# Substitutions in a minibinder against NADH-quinone oxidoreductase subunit C

The target was NADH-quinone oxidoreductase subunit C from Candidatus Bathyarchaeota archaeon.

Target sequence: MIEVLNSLRDLLGSDLFDFYRDRYGRYYLLTKAERILDVVGLIVKFDGRFIALSANDLGSLGFELIYHFDFSGFGEPHVVSIKVRVSRENPVIKSIVNIVEAANWAEREIMELMGVKFEGHPDPRRLFLPYAWPKEEVA

Starting binder sequence: SEREKRFREALIDYLIRVFGMPDETAFRVLREIAEDPELSRFLFRYFSRTLGLPESEEEFRRIIRSFQ

Co-folded model of the target and the binder:
């Protein structure tokens, strides 16, 4: 576990804006949205397993995405959560589905609920077509 | 004054780097946050924990309100 956390610190350098452990022993890191593929790639290299992707609406600040990973086989707290934030004006981040296929539905759901765009998602269209769409929105 | 000026610059830089905001957007967003106690407290808790400054939520809100 220490090795994974140290590797994440080394990877991110000055892009690691926050790092803390909650009262349940879970680890949280805050980094740039642009670094998400680098981080997820490293986590998977250490056999981290995707648990969930959640999103918080931060009003005028924008949105916060939290990627939760589990590292089974350690005798310590083994959840690491990666936090990234995007502005409300440009709510865009690269999809992690090419690295972690399990994130597909979570990214899709967040796109529909929050309007965050995941670049490179294998199904870039909306989950549903509107019944009768507004006249000029669909192309 | 000099210390406060440096903190104001750090606050703007944080919004630019963490949320990917353009400079102009970051200034406008701070003005909106000044009128939102929940978001103001959210940012205060972050800066208090990571930088130890400002020392109080009241001082933080005063600084945010001073943005033009």
């Amino acid at each position: 576990m220490i090795e994974v956390l140290n590797s994440l610190r080394d990877l991110l350098g000055s892009d690691l804006f926050d790092f803390y452990r909650d009262r349940y022993g879970r680890y949280y890191l805050l980094t740039k949205a642009e670094r998400i593929l680098d981080v997820v790639g490293l986590i998977v290299k250490f056999d981290g397993r995707f648990i969930a992707l959640s999103a918080n609406d931060l009003g005028s600040l924008g949105f916060e995405l939290i990627y939760h990973f589990d590292f089974s086989g350690f005798g310590e707290p083994h959840v690491v959560s990666i936090k990234v934030r995007v502005s409300r004006e440009n709510p865009v981040i690269k999809s992690i589905v090419n690295i972690v296929e399990a994130a597909n539905w979570a990214e899709r759901e967040i796109m529909e609920l929050m309007g965050v765009k995941f670049e490179g998602h294998p199904d870039p269209r909306r989950l549903f077509l509107p019944y009768a769409w507004p006249k000029e929105e669909v192309a | 004054s000099e210390r406060e000026k440096r903190f104001r610059e750090a606050l703007i830089d944080y919004l630019i780097r963490v949320f990917g905001m353009p400079d102009e957007t970051a200034f406008r967003v701070l003005r909106e946050i000044a009128e939102d106690p929940e978001l103001s407290r959210f940012l205060f808790r972050y800066f208090s924990r990571t930088l130890g400054l400002p020392e109080s939520e009241e001082e933080f809100r005063r600084i945010i309100r001073s943005f033009q």

All structures were computer models, and the effects on binding were predicted from them rather than measured.

## Y14F, I33M and F42E

In the starting binder, the first template, Y14 hydrogen-bonded to target R85, I33 lay against target L61, and F42 covered both of those residues and target L58. Predicted affinity fell sharply, and the mutant could not be placed reliably on the target. A carboxylate beside the leucines was a plausible cause, though removing the Y14 hydroxyl may also have mattered.

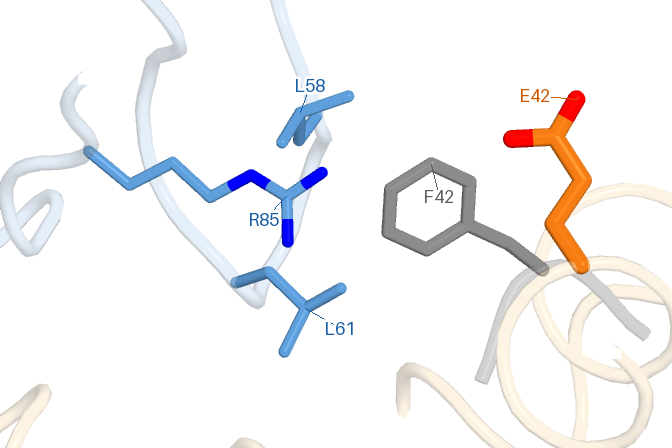
F42E laid onto the template's pose, with the old side chain gray, the new one orange, and target L58, L61 and R85 blue. In every panel, a dashed line is a polar contact in that particular model; a bond that most other predictions lack is treated as absent in the text.

## E32N and L43F

Binder E32 rested on target S60 and hydrogen-bonded to it, while binder L43 touched target L61. This mutant ranked far worse and had no dependable pose. Asparagine may have been too short to reach the serine, or phenylalanine too bulky for the leucine's place.

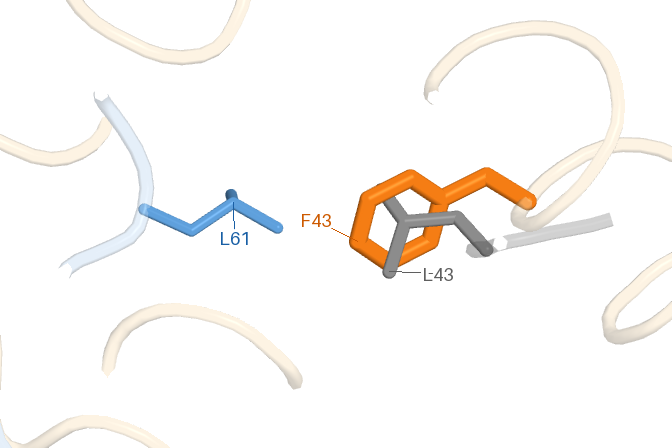
Binder L43F beside target L61.

## E32Y and T50K

Tyrosine replaced E32, the partner of target S60, and lysine replaced T50, which only grazed target D18. Together they were predicted to weaken binding greatly. The modelled placement was too uncertain to show why, or whether the lysine could pair with the aspartate.

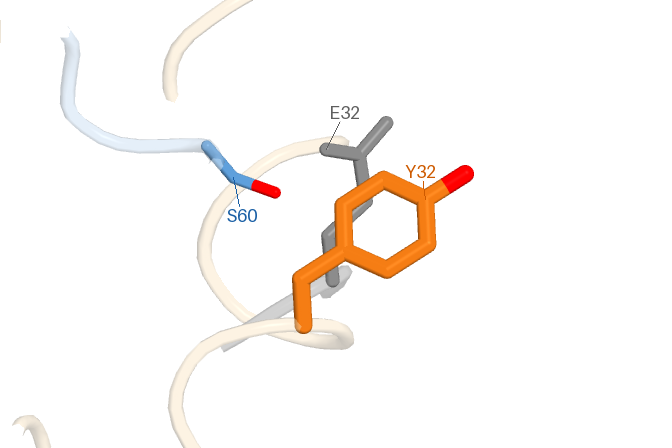
Binder E32Y beside target S60.

## R17Y and I33E

Binder R17 lay on target F17 and hydrogen-bonded to the backbone of target S14, and binder I33 contacted target L61. The substitutions were predicted to be strongly deleterious, leaving no trustworthy pose. Burying a glutamate against leucine would cost it its hydration, which made I33E the likelier culprit, although it was not tested alone.

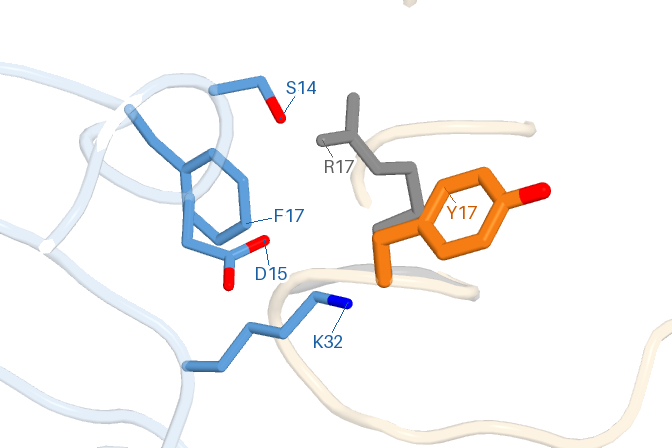
Binder R17Y near target S14, D15, F17 and K32.

## E32K and L43I

This mutant reversed the charge of E32, next to target S60, and moved the side-chain branch of L43, next to target L61. It ranked far below the template, with no reliable contacts to inspect. Losing the serine hydrogen bond and putting a β-branched residue in a helix were both possible costs.

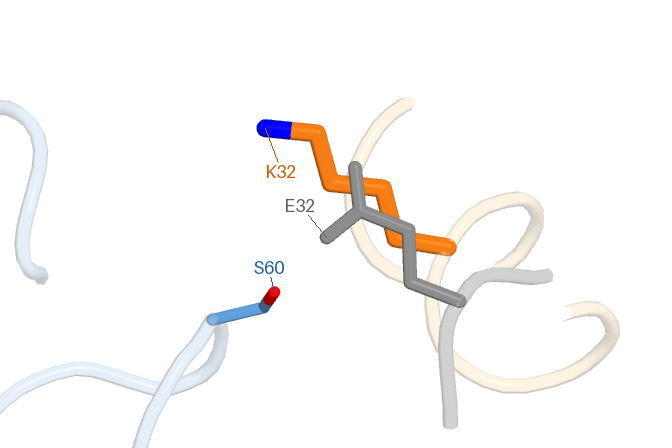
Binder E32K next to target S60.

## T25E, I33V and Y46N

Binder T25 brushed target E89, I33 sat on target L61, and Y46 touched target D18 while hydrogen-bonding to the backbone of target F17. Predicted affinity increased, and the mutant became the template.

E25 hydrogen-bonded to target S87 and the backbone of target R88 and E89, despite the like charge of E89. V33 kept the leucine contact, N46 hydrogen-bonded to target R85, and binder R49 settled against target D18. These gains apparently outweighed the loss of the binder's Y14 and R17 hydrogen bonds and of its V18 contact with target R85, but no single substitution could be credited.

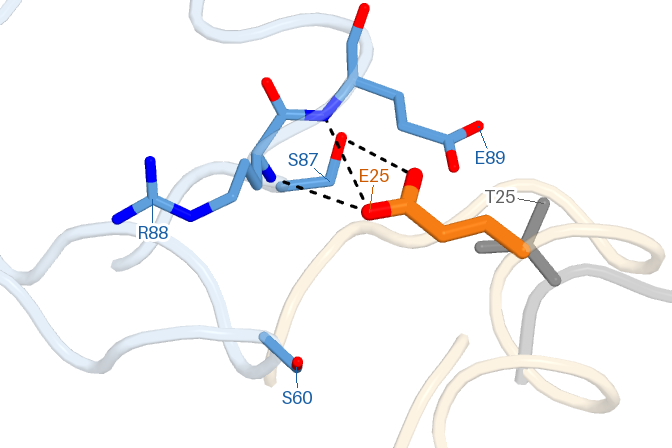
Binder T25E among target S60, S87, R88 and E89.

## L15F and F19Y

Binder L15 scarcely reached target L61. F19 lay against target L61 and R85, its backbone hydrogen-bonded to that of target S87. Enlarging both residues was predicted to weaken binding.

F15 now met target L61, Y19 kept the ring contacts and hydrogen-bonded to target R85, and binder V18 reached target L30. The backbone bond to S87 was gone, however, suggesting that the added bulk shifted the main chain out of a valuable pairing.

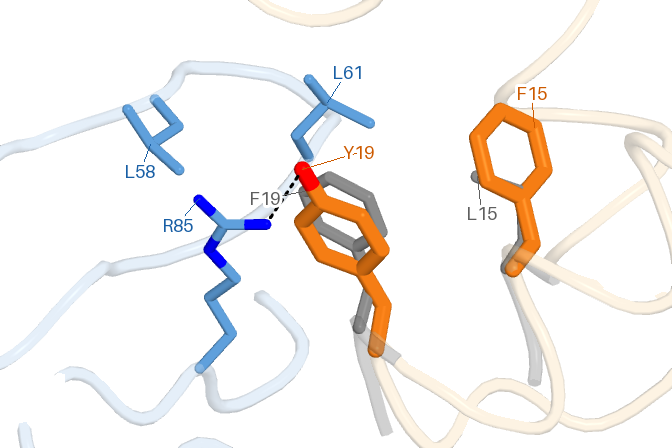
Binder F19Y and L15F with target L58, L61 and R85.

## F42W and T50A

In the template, F42 touched target L58 and L61, and T50 skimmed target F17. The mutant ranked better, so both substitutions were carried forward.

W42 spanned the leucines and target R85, whereas A50 made only marginal contact. Binder Y14 and R17 recovered their hydrogen bonds and L15 closed onto target L61, though E25 lost its bond to target S87. The indole was the likelier contributor, since its broad face can cover aliphatic side chains and an arginine at once.

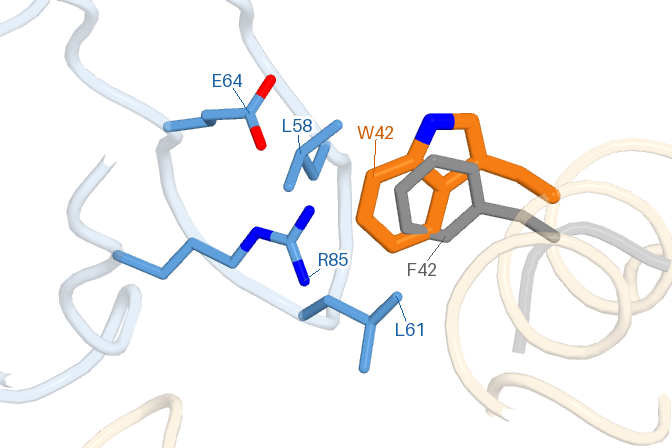
Binder F42W with target L58, L61, E64 and R85.

## R17N, M21L and E32Q

Binder R17 hydrogen-bonded to the backbone of target S14, M21 bridged target L61 and S87, and E32 hydrogen-bonded to target S60. A large decrease in predicted affinity followed. N17 and Q32 still touched the target but lacked those hydrogen bonds, and L21 no longer reached target L61. Binder L15 and V29 also lost contact with target L61 and S60, respectively, so the grip on that segment had probably loosened.

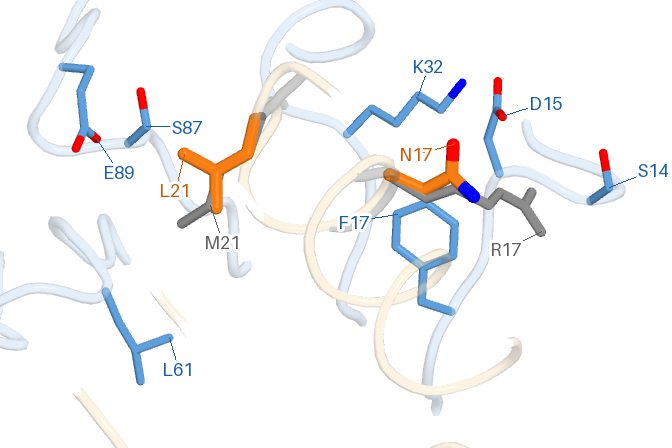
Binder R17N and M21L, with target residues including S14, F17, L61 and S87.

## F19K, V29F and W42Q

Binder F19 and W42 both covered target L58, L61 and R85, while V29 sat against target S60 and L61. Replacing all three was predicted to be highly deleterious, and no credible pose emerged. Exchanging the rings for polar side chains probably dismantled the hydrophobic centre, and the lysine would have brought positive charge near target R85.

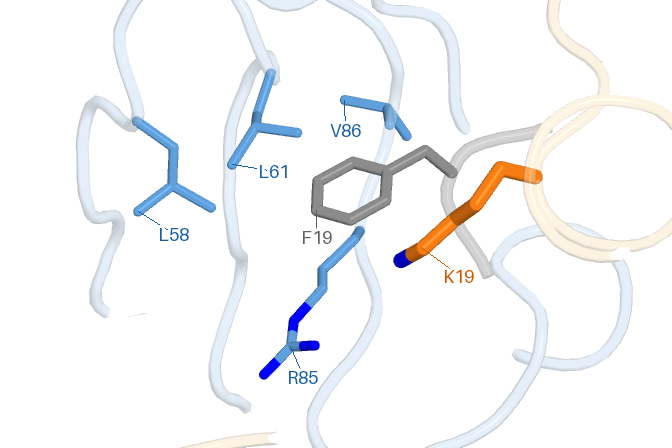
Binder F19K laid onto the template's pose, with target L58, L61, R85 and V86.

## F19L, E25G and V33L

Binder F19 again started against target L58, L61 and R85, with E25 on target E89 and V33 on target L61. The mutant ranked far worse, and its position on the target was unresolved. Leucine may have been a poor stand-in for a flat ring, but glycine could also have destabilized the second helix.

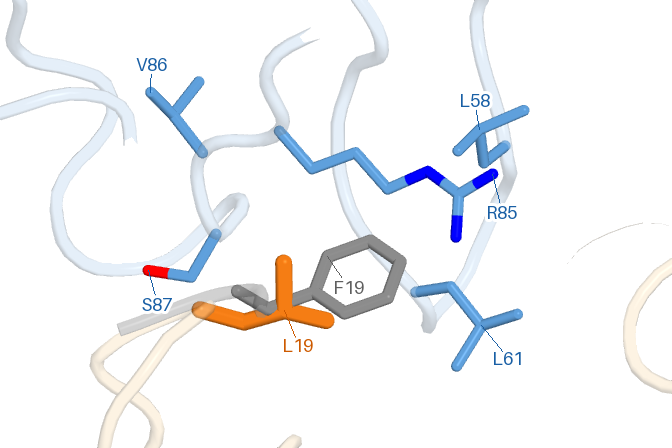
Binder F19L near target L58, L61, R85, V86 and S87.

## L15F, R28K and R49E

Binder L15 touched target L61, R28 formed a salt bridge with target E89, and R49 lay across target D18 and Y20. Predicted affinity decreased. F15 and K28 preserved their predecessors' contacts, but E49 found no stable partner, plausibly because the aspartate repelled it. Binder M21 also came off target S87, and L39 off target L61.

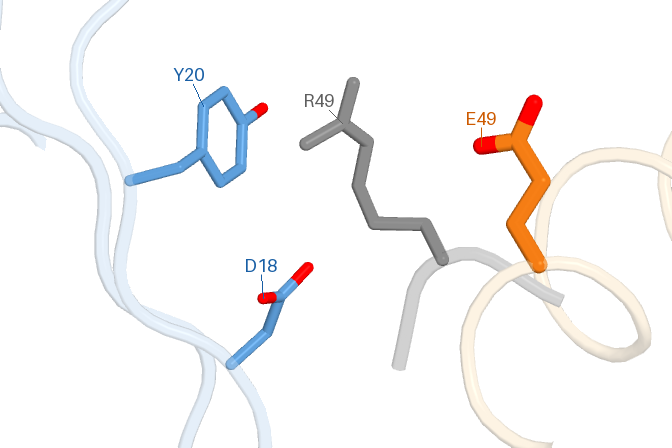
Binder R49E near target D18 and Y20.

## E25K, R28K and W42L

Target E89 lay close to both the like-charged E25 and the salt-bridged R28 of the binder, while W42 covered target L58, L61 and R85. The combination was predicted to weaken binding severely.

K25 touched target E89 without forming a salt bridge, K28 disengaged, and L42 reached only target L58. Binder L15, M21 and V29 lost contacts too. Leucine seemed too small to replace the indole, and removing the charge repulsion did not compensate.

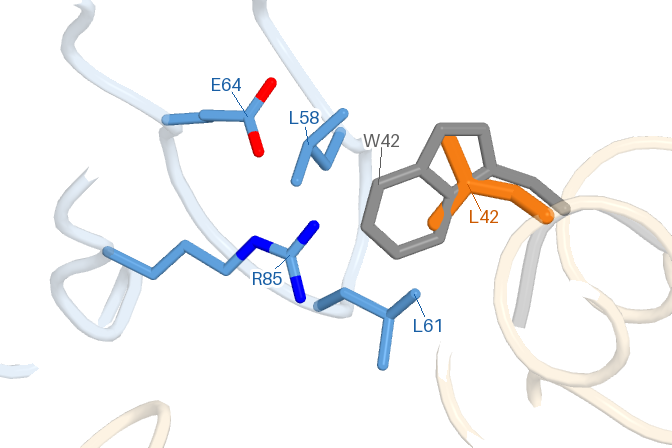
Binder W42L with target L58, L61, E64 and R85.

## I12V, P54V and I64L

Binder I12 in the first helix, P54 in a loop and I64 in the fourth helix had no persistent contact with the target. The mutant ranked better and took over as the template.

The new residues also stayed out of the interface. Binder L39 traded target L61 for G59, and R49 approached the like charge of target K83. These shifts did not explain the gain, which may have arisen within the binder's fold.

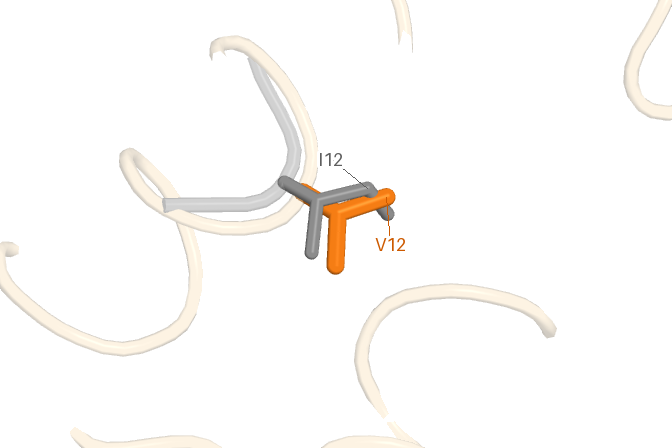
Binder I12V, with no target residue near enough to draw.

## F7I and R17Q

Binder F7 made no lasting target contact, whereas R17 lay on target F17 and bonded to the backbone of target S14. The pair was predicted to be beneficial and was kept.

Q17 stayed on target F17 and hydrogen-bonded to target K32, a lysine that plausibly suited a neutral amide better than an arginine. Binder V18 reached target L30, and R49 regained a salt bridge with target D18, although it also neared target R85. An indirect contribution from F7I could not be excluded.

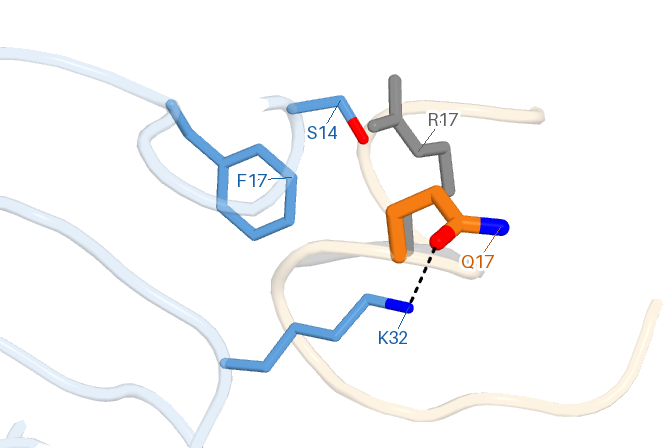
Binder R17Q with target S14, F17 and K32.

## V29T, E32Y and L39M

Binder V29 contacted target S60 and L61, E32 rested on the same serine, and L39 touched target L58. Predicted affinity dropped steeply. T29 lost the serine contact, but Y32 and M39 kept their partners, binder E25 bonded to target S87, and R49 moved clear of like charges. The contacts did not account for so large a drop.

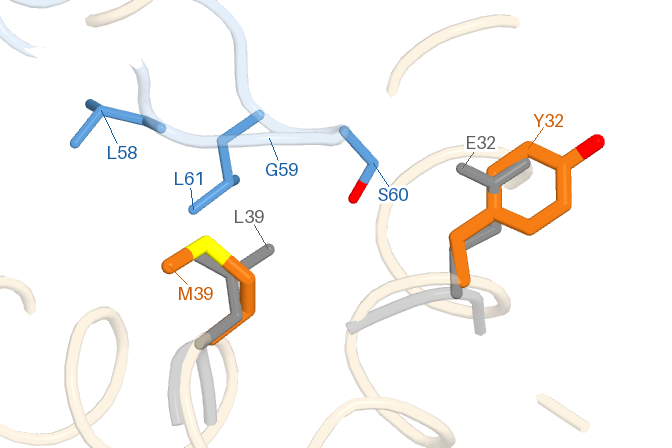
Binder L39M and E32Y along target L58, G59, S60 and L61.

## R28K and R49V

Both binder arginines formed salt bridges, R28 with target E89 and R49 with target D18, and R49 also lay on target Y20. This mutant ranked worse. K28 kept its bridge while V49 lost touch with the target, pointing to the loss of the long, positive side chain at 49 as the likelier cause.

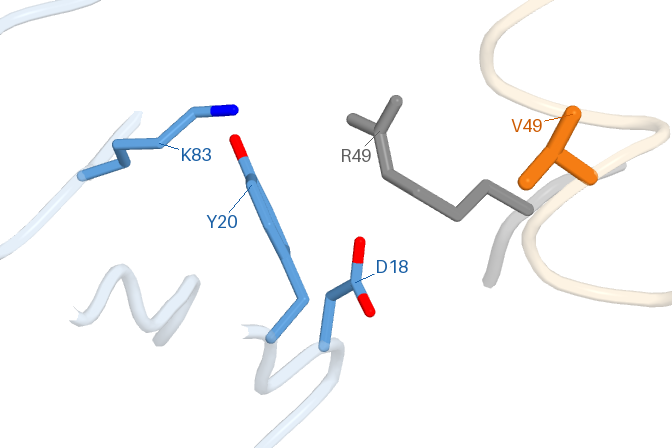
Binder R49V near target D18, Y20 and K83.

## F19V and V29L

Binder F19 covered target L58, L61 and R85 and paired with the backbone of target S87, while V29 adjoined target S60 and L61. Binding was predicted to be much weaker, and no convincing pose was found. Valine probably could not fill the space left by the ring, though crowding by L29 was also possible.

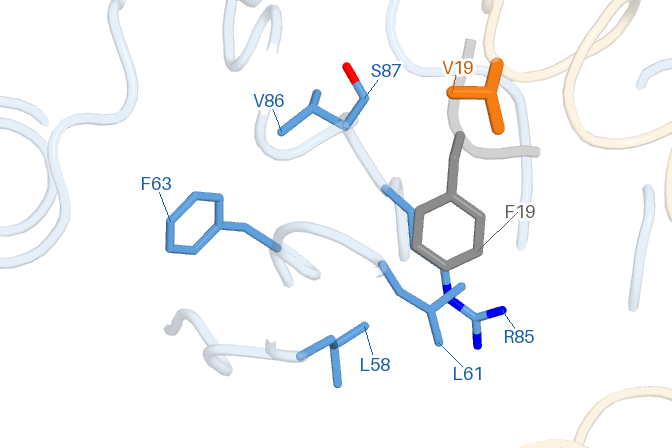
Binder F19V laid onto the template's pose, with target L58, L61, F63, R85, V86 and S87.

## The final design and what the predictions favored

The best design was the F7I and R17Q mutant, which also carried I12V, T25E, I33V, F42W, Y46N, T50A, P54V and I64L. It ranked far better than the start, with a confidently modelled interface.

Final binder sequence: SEREKRIREALVDYLIQVFGMPDEEAFRVLREVAEDPELSRWLFRNFSRALGLVESEEEFRRILRSFQ

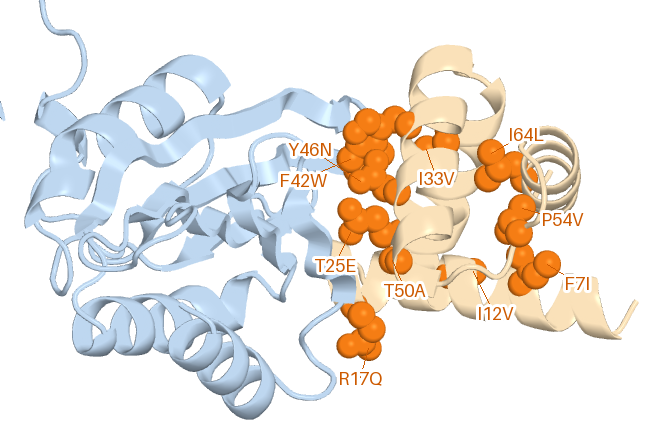
The final complex, with the target pale blue, the binder pale orange, and side chains that differ from the start as orange spheres.

The predictions favored an aromatic centre over target L58, L61 and R85: phenylalanine at binder position 19, with its backbone paired to target S87, and tryptophan at 42. Binder L15, M21, V29, V33 and L39 surrounded the target leucines with moderately sized nonpolar side chains, while Y14 and N46 offered neutral hydrogen-bonding groups to target R85.

At the rim, the best design placed glutamine at 17 against target F17 and K32, valine at 18 against target F17 and L30, and arginines at 28 and 49 opposite target E89 and D18. Glutamate at 25 was tolerated despite the neighboring acid.

Every mutant that replaced binder F19, V29, E32 or R49 ranked worse, as did those with a smaller residue at 42, phenylalanine at 15, or a new charge against the target leucines. Because substitutions always came in groups, these preferences remained inferences, but the predictions consistently favored keeping the centre aromatic and the charges at its edge.